The starting design was a nanobody that sat with its framework face and CDR3 against a helical stretch of its target, a GIY-YIG domain-containing protein from Gammaproteobacteria. Nothing was measured: all structures and outcomes here are computed predictions.

Target sequence: MSGWFVYLIRTNRDTLYTGVTRDVERRFEEHSSGGPKAAKALRGRGPLSLEFQCAMRSKSDALKLEVEIKRWPKSRKEQLIRRGPPFLAEYLGKDYQGVAQVD

Starting design: EVQLLESGGGEVQPGGSLRLSCAASGFTFSSYWGSWYRQAPGKQREWVSTITDNGITQYAESVKGRFTISRDNAKNTLYLQMSSLRAEDTAVYYCATLDVRRIEDGKPGKLYWGQGTLVTVKP

Computed backbone of the complex, before any changes:
Amino acid sequence: MSGWFVYLIRTNRDTLYTGVTRDVERRFEEHSSGGPKAAKALRGRGPLSLEFQCAMRSKSDALKLEVEIKRWPKSRKEQLIRRGPPFLAEYLGKDYQGVAQVD
Amino acid sequence: EVQLLESGGGEVQPGGSLRLSCAASGFTFSSYWGSWYRQAPGKQREWVSTITDNGITQYAESVKGRFTISRDNAKNTLYLQMSSLRAEDTAVYYCATLDVRRIEDGKPGKLYWGQGTLVTVKP
Repeated sequence: MSGWFVYLIRTNRDTLYTGVTRDVERRFEEHSSGGPKAAKALRGRGPLSLEFQCAMRSKSDALKLEVEIKRWPKSRKEQLIRRGPPFLAEYLGKDYQGVAQVD
Repeated sequence: EVQLLESGGGEVQPGGSLRLSCAASGFTFSSYWGSWYRQAPGKQREWVSTITDNGITQYAESVKGRFTISRDNAKNTLYLQMSSLRAEDTAVYYCATLDVRRIEDGKPGKLYWGQGTLVTVKP
């Protein structure tokens, strides 16, 4: 099943980059290579570390979560890494729908 | 009342395997997410793995490929199969469950905790 993922990458300057992709392994390798497919914000910032990834139910949900996480202070992004996907449900409450299955 | 009881911890050599179990009672486990967390001495509790109510699994990067989370809804039991264990996996492992139905009612999700089971990977 092709899915959509939100992910966090840590740079050599200890900053956290948020992105969305269908294939986290491929996208991380593209960023780590520093080539034309790497995000400009990550070029020259290696070595990179993949700190978090979370499967989302849809592209729309992944994009909404990306926007939300980009607004967060670093400390909250660190909490997401440490506490995992349950932190999203605990912190966001009714605004969070991306990982939970409704059947 | 939500109750979670972990078992299966113990001492193991590097490269070894253990299977942790978490018996859940007092609620309909099949409607909740199941999670494992761990806390090593002197460190903050950290997330290890989650399985959603519909079976989607996710893993911390440090354990991916070595640990497998699973659930048996008929037995109200959550499992963590650990393999290729390393010294850094030494920790108290906690079962946790999240009531995601509260989110649909406009309330924050609530995370419930077990008491923990110790896993020691000998040097």

Numbering is sequential along each chain, without an antibody scheme. The binder's framework residues Tyr37, Gln44 and Trp47 hydrogen-bonded to the target's Arg82–Arg83 segment, and its Glu61 lay against a target strand at Leu50, Glu51 and Gln53. Binder Trp47 and Gln58 covered target Pro85, while binder Trp33, Leu98 and Leu111 surrounded target Pro86. In CDR3, Gly109 shared a backbone hydrogen bond with target Ala89.

Trial 1, Lys107Arg in CDR3, left predicted binding essentially unchanged and was not kept. The lysine had only grazed target Gly93 and Lys94, and the similarly charged arginine grazed Gly93 alone.

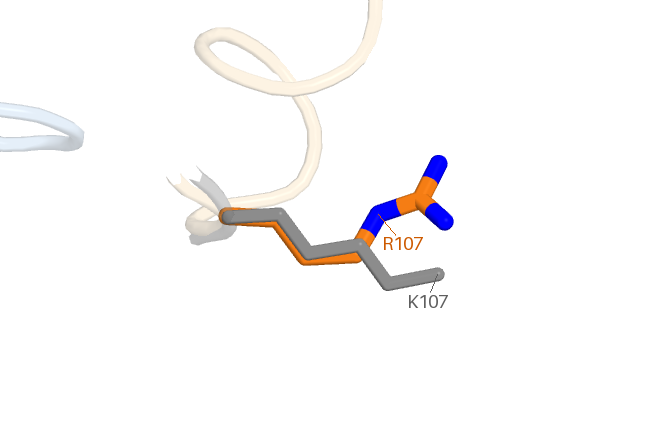
Lys107Arg, with the old side chain gray and the new one orange; target residues, blue in close-ups, are too distant to appear here. These views use one predicted model apiece and draw its polar contacts as dashes; a bond that most other predictions lack is treated as absent in the text.

Trial 2 combined Trp33Phe in CDR1 with Thr50Ile in CDR2 and was predicted to impair binding severely. Trp33 had rested on target Pro86 and Ala100, with Thr50 just reaching Pro86. The mutant could not be placed reliably, so neither the smaller ring nor the lost hydroxyl could be singled out.

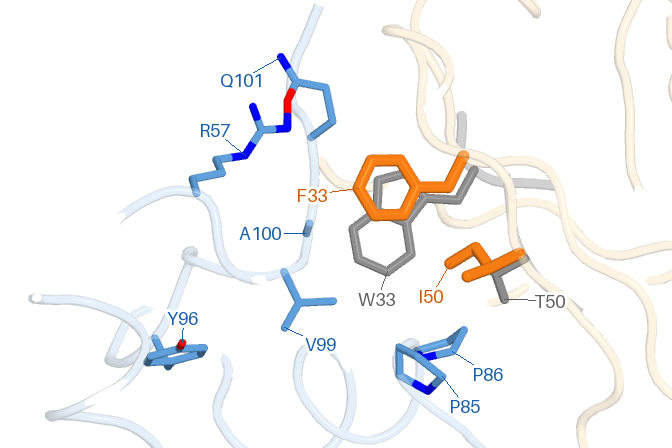
Trp33Phe and Thr50Ile, with target residues including Pro85, Pro86 and Ala100.

In trial 3, Lys107Tyr weakened the modelled interaction. The tyrosine made no lasting contact. Although packing was gained elsewhere, binder Gly109 lost its bond to target Ala89 and binder Trp33 left target Ala100, suggesting an indirect effect on how the loops sat.

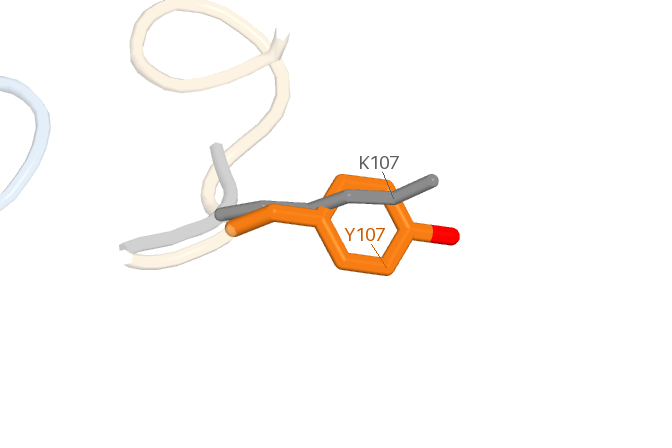
Lys107Tyr, with no target residue near enough to draw.

Trial 4, Gln58Met in CDR2 with Glu104Lys in CDR3, was expected to give a stronger binder. Methionine lay on target Pro85 as glutamine had, and neither residue at 104 held a contact. Binder Ile56 replaced Trp33 against target Ala100. A less polar neighbor for the proline or the charge reversal could have been responsible. Both mutations were carried forward in the best design so far.

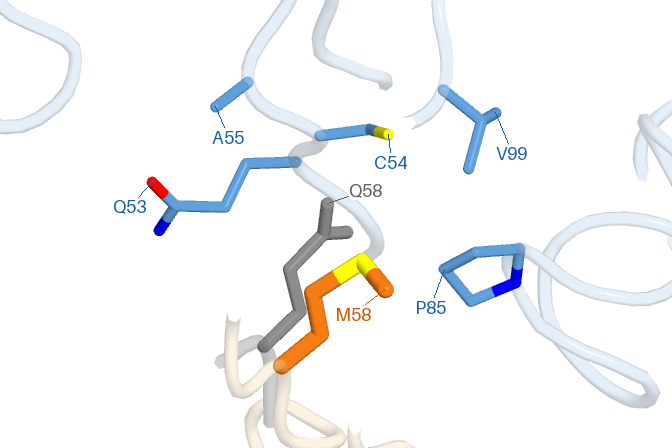
Gln58Met beside target Gln53, Cys54, Ala55 and Pro85.

Trial 5, Val100Pro in CDR3, was predicted to be neutral and was set aside. Neither side chain engaged the target, and binder Leu111 took over from Trp33 on target Pro86.

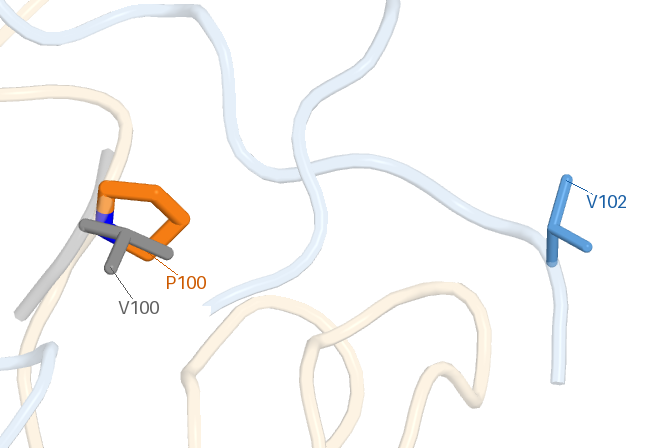
Val100Pro near target Val102.

With Met58Leu and the CDR3 mutation Gly106Arg in trial 6, the modelled interface deteriorated. Leucine kept target Pro85 and reached Val99, which binder Trp33 lost. Arginine pressed against target Lys94, which glycine had only brushed. Neighboring positive charges or leucine's branched shape may have been the cost.

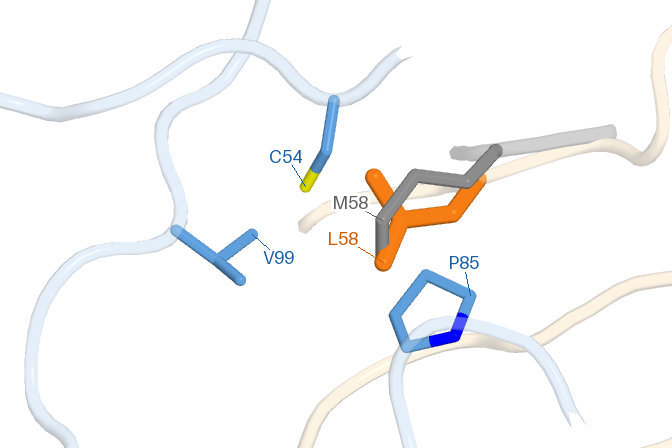
Met58Leu with target Cys54, Pro85 and Val99.

Trial 7, Ser35Leu in CDR1, was expected to hurt binding. Leucine leaned on target Pro86, which serine had scarcely reached, but binder Trp33 lost target Pro86 and Val99, and binder Ile56 lost target Ala100. The added bulk probably crowded out the tryptophan.

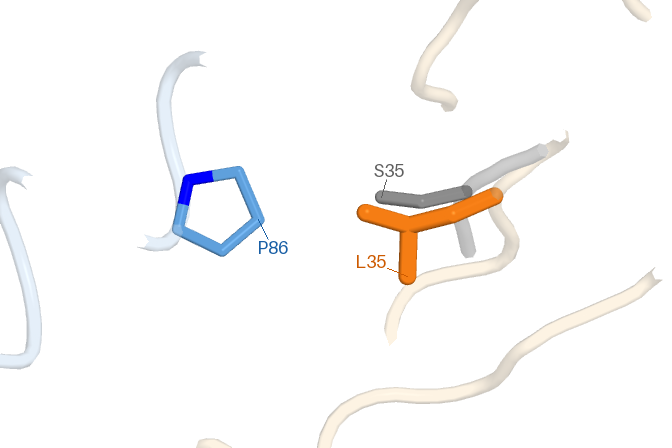
Ser35Leu next to target Pro86.

Trial 8 paired Ile56Phe in CDR2 with Lys104Met and was expected to yield a weaker binder. The nanobody adopted a different pose. Its residue 56 moved from target Ala100 to Phe5, Gln53 and Ala55, and its previously free residue 104 met target Met56, Asp61 and Lys64. These contacts apparently did not make up for the earlier arrangement.

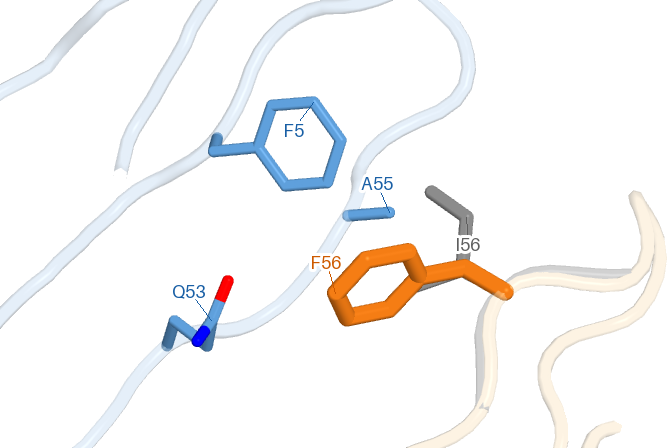
Ile56Phe with target Phe5, Gln53 and Ala55, the old binder overlaid on the new pose.

In trial 9, Ile56Leu and the CDR3 mutation Pro108Asp left the modelled interaction about as strong as before. Leucine preserved the nonpolar contact with target Ala100, and aspartate sat more closely on target Gly93 than proline had. Neither was retained.

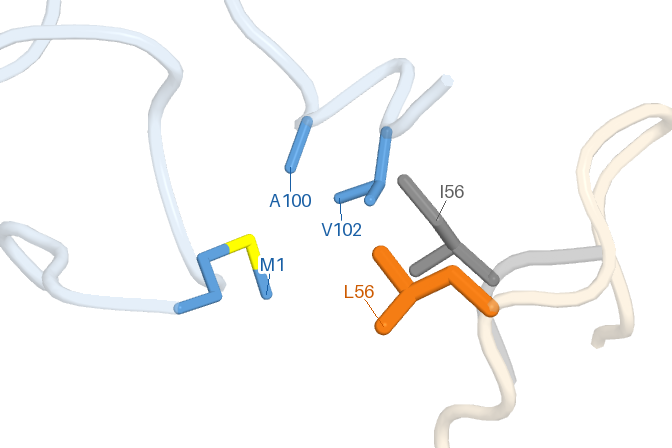
Ile56Leu with target Met1, Ala100 and Val102.

Trial 10, Thr52Arg in CDR2 with Gly106Asn, was predicted to impair binding. Unlike threonine, arginine reached the backbone of target Val99 and hydrogen-bonded to it, while binder Trp33 moved from that valine to target Tyr96. Binder residue 106 still only skimmed target Lys94. Pinning down a long, flexible arginine may have cost more than its bond returned, though the mutations were not separated.

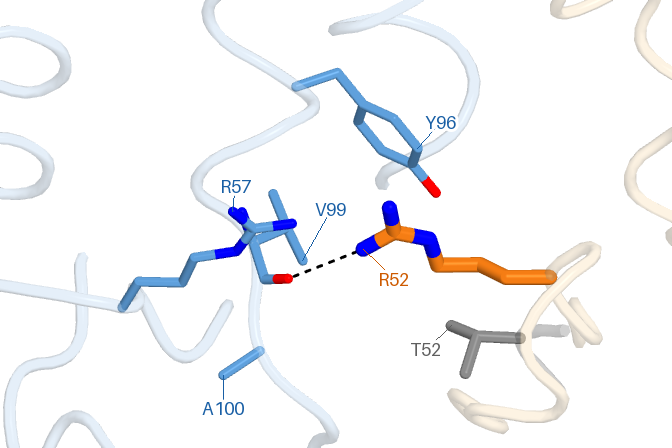
Thr52Arg among target Arg57, Tyr96, Val99 and Ala100.

With Met58Tyr in trial 11, the modelled interaction got weaker. The ring kept target Pro85 and added Cys54, but binder Trp33 traded target Val99 for Tyr96, and binder Leu111 came off target Glu90. Fitting so large a side chain seemingly disturbed other packing.

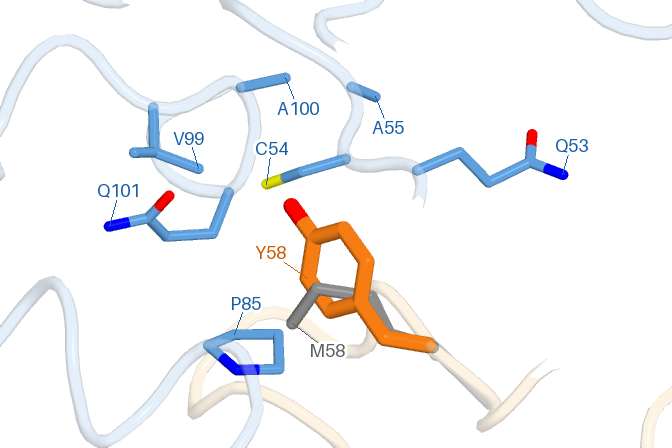
Met58Tyr with target residues including Cys54, Pro85 and Val99.

Trial 12, Asn54Leu in CDR2 with Lys104Glu, was expected to hurt. Binder residue 54 exchanged glancing contacts with target Ala100 and Gln101 for one with Arg57, and the glutamate just reached target Gln97. Such faint contacts did not explain the result.

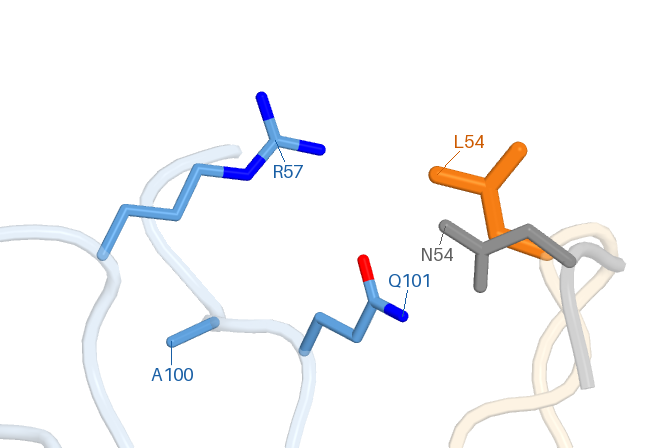
Asn54Leu near target Arg57, Ala100 and Gln101.

Trial 13 joined Ser35Tyr with Asp53Ile in CDR2 and was expected to produce a much weaker binder. Serine had sat at the edge of target Pro86, and aspartate had no stable partner on the target. No dependable pose emerged for the mutant. Crowding at 35 would fit the leucine result, but Asp53Ile may also have contributed.

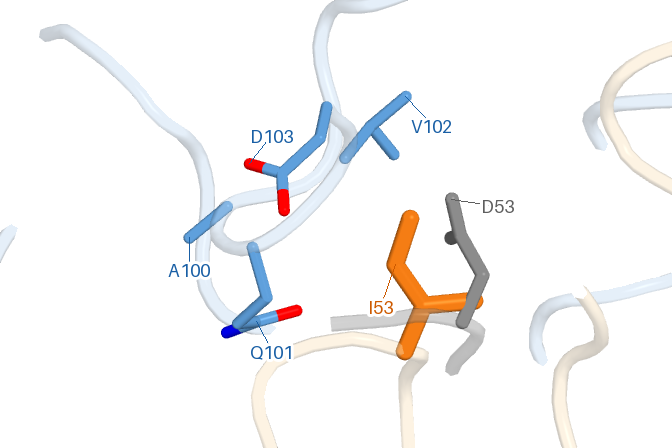
Asp53Ile with target Ala100, Gln101, Val102 and Asp103.

In trial 14, Lys104Asp was predicted to impair binding. Where lysine had been free, aspartate hydrogen-bonded to target Gln97. Binder Ile103 also met that glutamine, while binder Trp33 lost target Val99. Negative charge may be unwelcome near the target's acidic C-terminus, or the new contacts may have drawn that tail out of place.

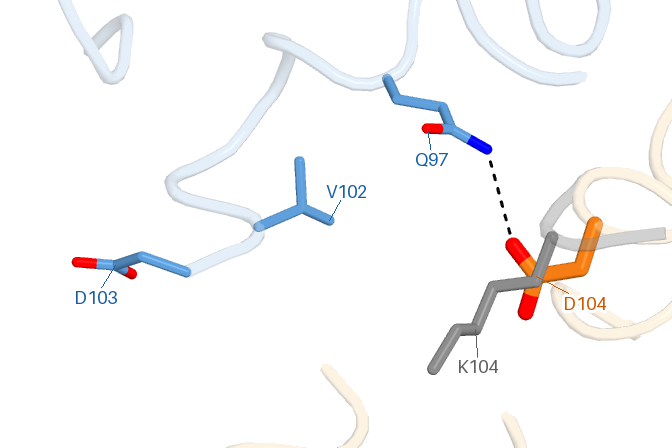
Lys104Asp with target Gln97, Val102 and Asp103.

Trial 15, Met58Asn, was predicted to improve binding greatly. Asparagine kept target Pro85, added Cys54 and hydrogen-bonded to the backbone of Ala55. Binder Trp47, Ile103 and Pro108 gained target Phe52, Lys94 and Glu90, respectively, although binder Ile56 left target Ala100. The short amide seemed to suit the strand's backbone while letting the surfaces settle together. This became the best design so far.

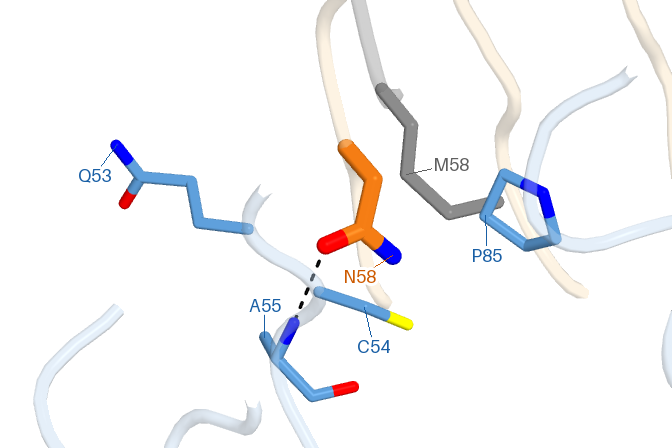
Met58Asn beside target Gln53, Cys54, Ala55 and Pro85.

With Asn58Ser in trial 16, the modelled interface deteriorated sharply. Serine lost target Cys54 and the Ala55 bond and hardly reached Pro85. Binder Trp33 and Trp47 also let go of target Pro85 and Phe52, respectively. Though polar, serine was probably too short to span the gap.

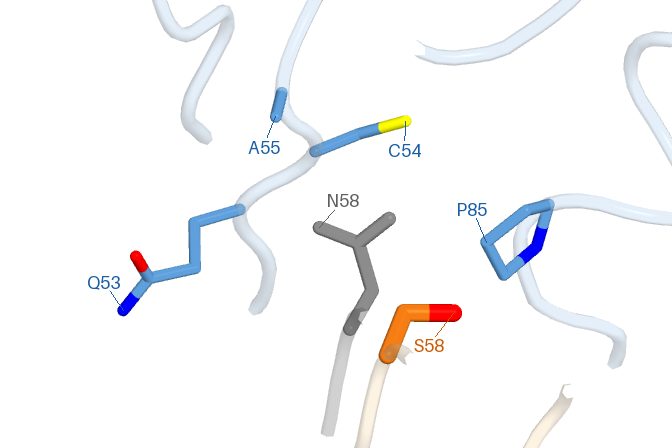
Asn58Ser beside target Gln53, Cys54, Ala55 and Pro85.

Trial 17, Asn58Ile, made the modelled interaction much weaker. Isoleucine still lay on target Pro85, but its side chain could not hydrogen-bond to the strand. The pose shifted, breaking contacts with target Phe52 and Glu90 and the backbone bond to Ala89. Similar size evidently could not replace the amide.

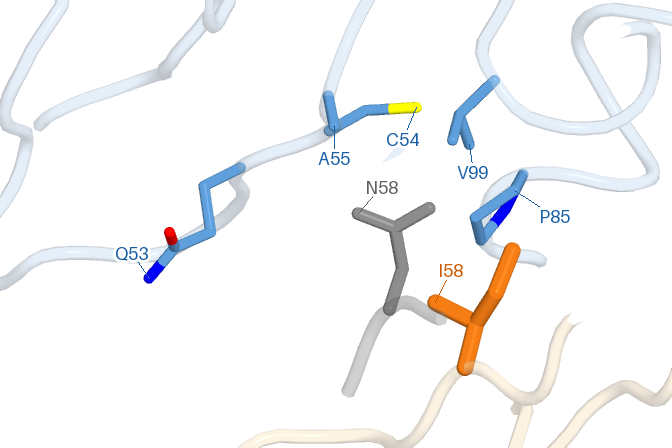
Asn58Ile with target residues including Cys54, Ala55 and Pro85.

Trial 18, Lys104Leu with Pro108Ser, was expected to hurt binding badly. Leucine brushed target Arg57 and Leu92, where lysine had held no contact, and serine kept little of proline's packing against target Glu90. The binder shifted, its Ile103 leaving target Lys94 and its Gly109 losing the bond to target Ala89. Losing either proline's rigidity or lysine's charge could have unsettled CDR3.

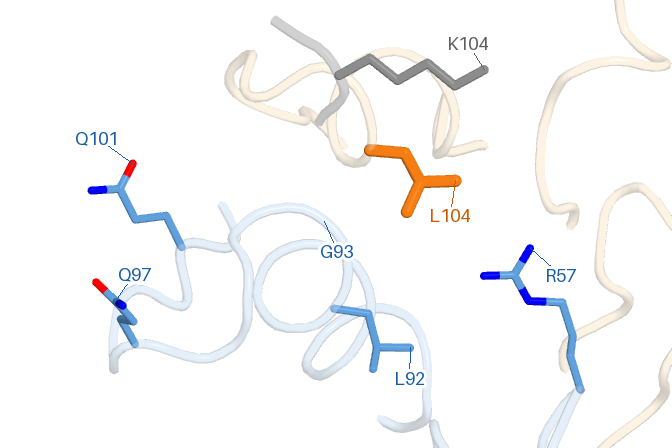
Lys104Leu with target residues including Arg57, Leu92 and Gln97.

The best design overall came from trial 15. It differed from the start by Gln58Asn and Glu104Lys, had a confidently modelled interface, and was expected to be a much stronger binder.

Final design: EVQLLESGGGEVQPGGSLRLSCAASGFTFSSYWGSWYRQAPGKQREWVSTITDNGITNYAESVKGRFTISRDNAKNTLYLQMSSLRAEDTAVYYCATLDVRRIKDGKPGKLYWGQGTLVTVKP

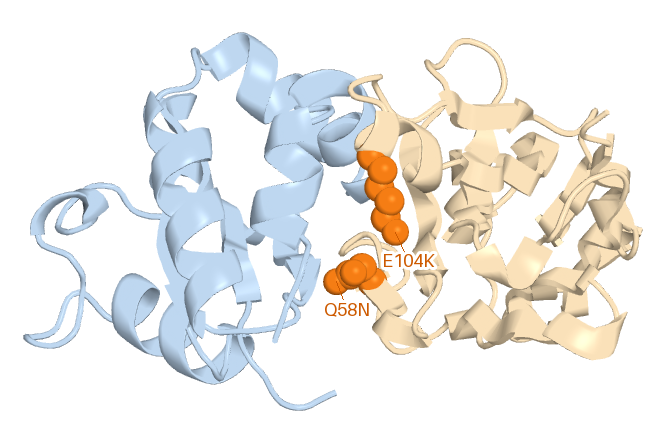
The final complex, with the target pale blue, the binder pale orange and the side chains changed from the start as orange spheres.

The predictions favored a binder that wrapped target Pro85 and Pro86 in aromatic and aliphatic side chains, here Trp33, Trp47 and Leu98. The binder's Tyr37, Gln44 and Glu61, never varied, supplied hydrogen bonds to target Arg83, Arg82 and Gln53. The clearest preference was for asparagine at binder position 58, an amide able to bond to the backbone of target Ala55. In CDR3, the predictions favored lysine at 104, despite its lack of a lasting contact, and a loop that held Ile103, Pro108 and Gly109 against the target helix around Ala89.

They disfavored bulk at binder position 35, aspartate at 104, tyrosine at 107, and nonpolar, aromatic or shorter replacements for Asn58. Binder Trp33 is prudently left alone, although it was changed only as part of a pair. Extra contacts with the target's C-terminal tail were no reliable route to stronger predicted binding.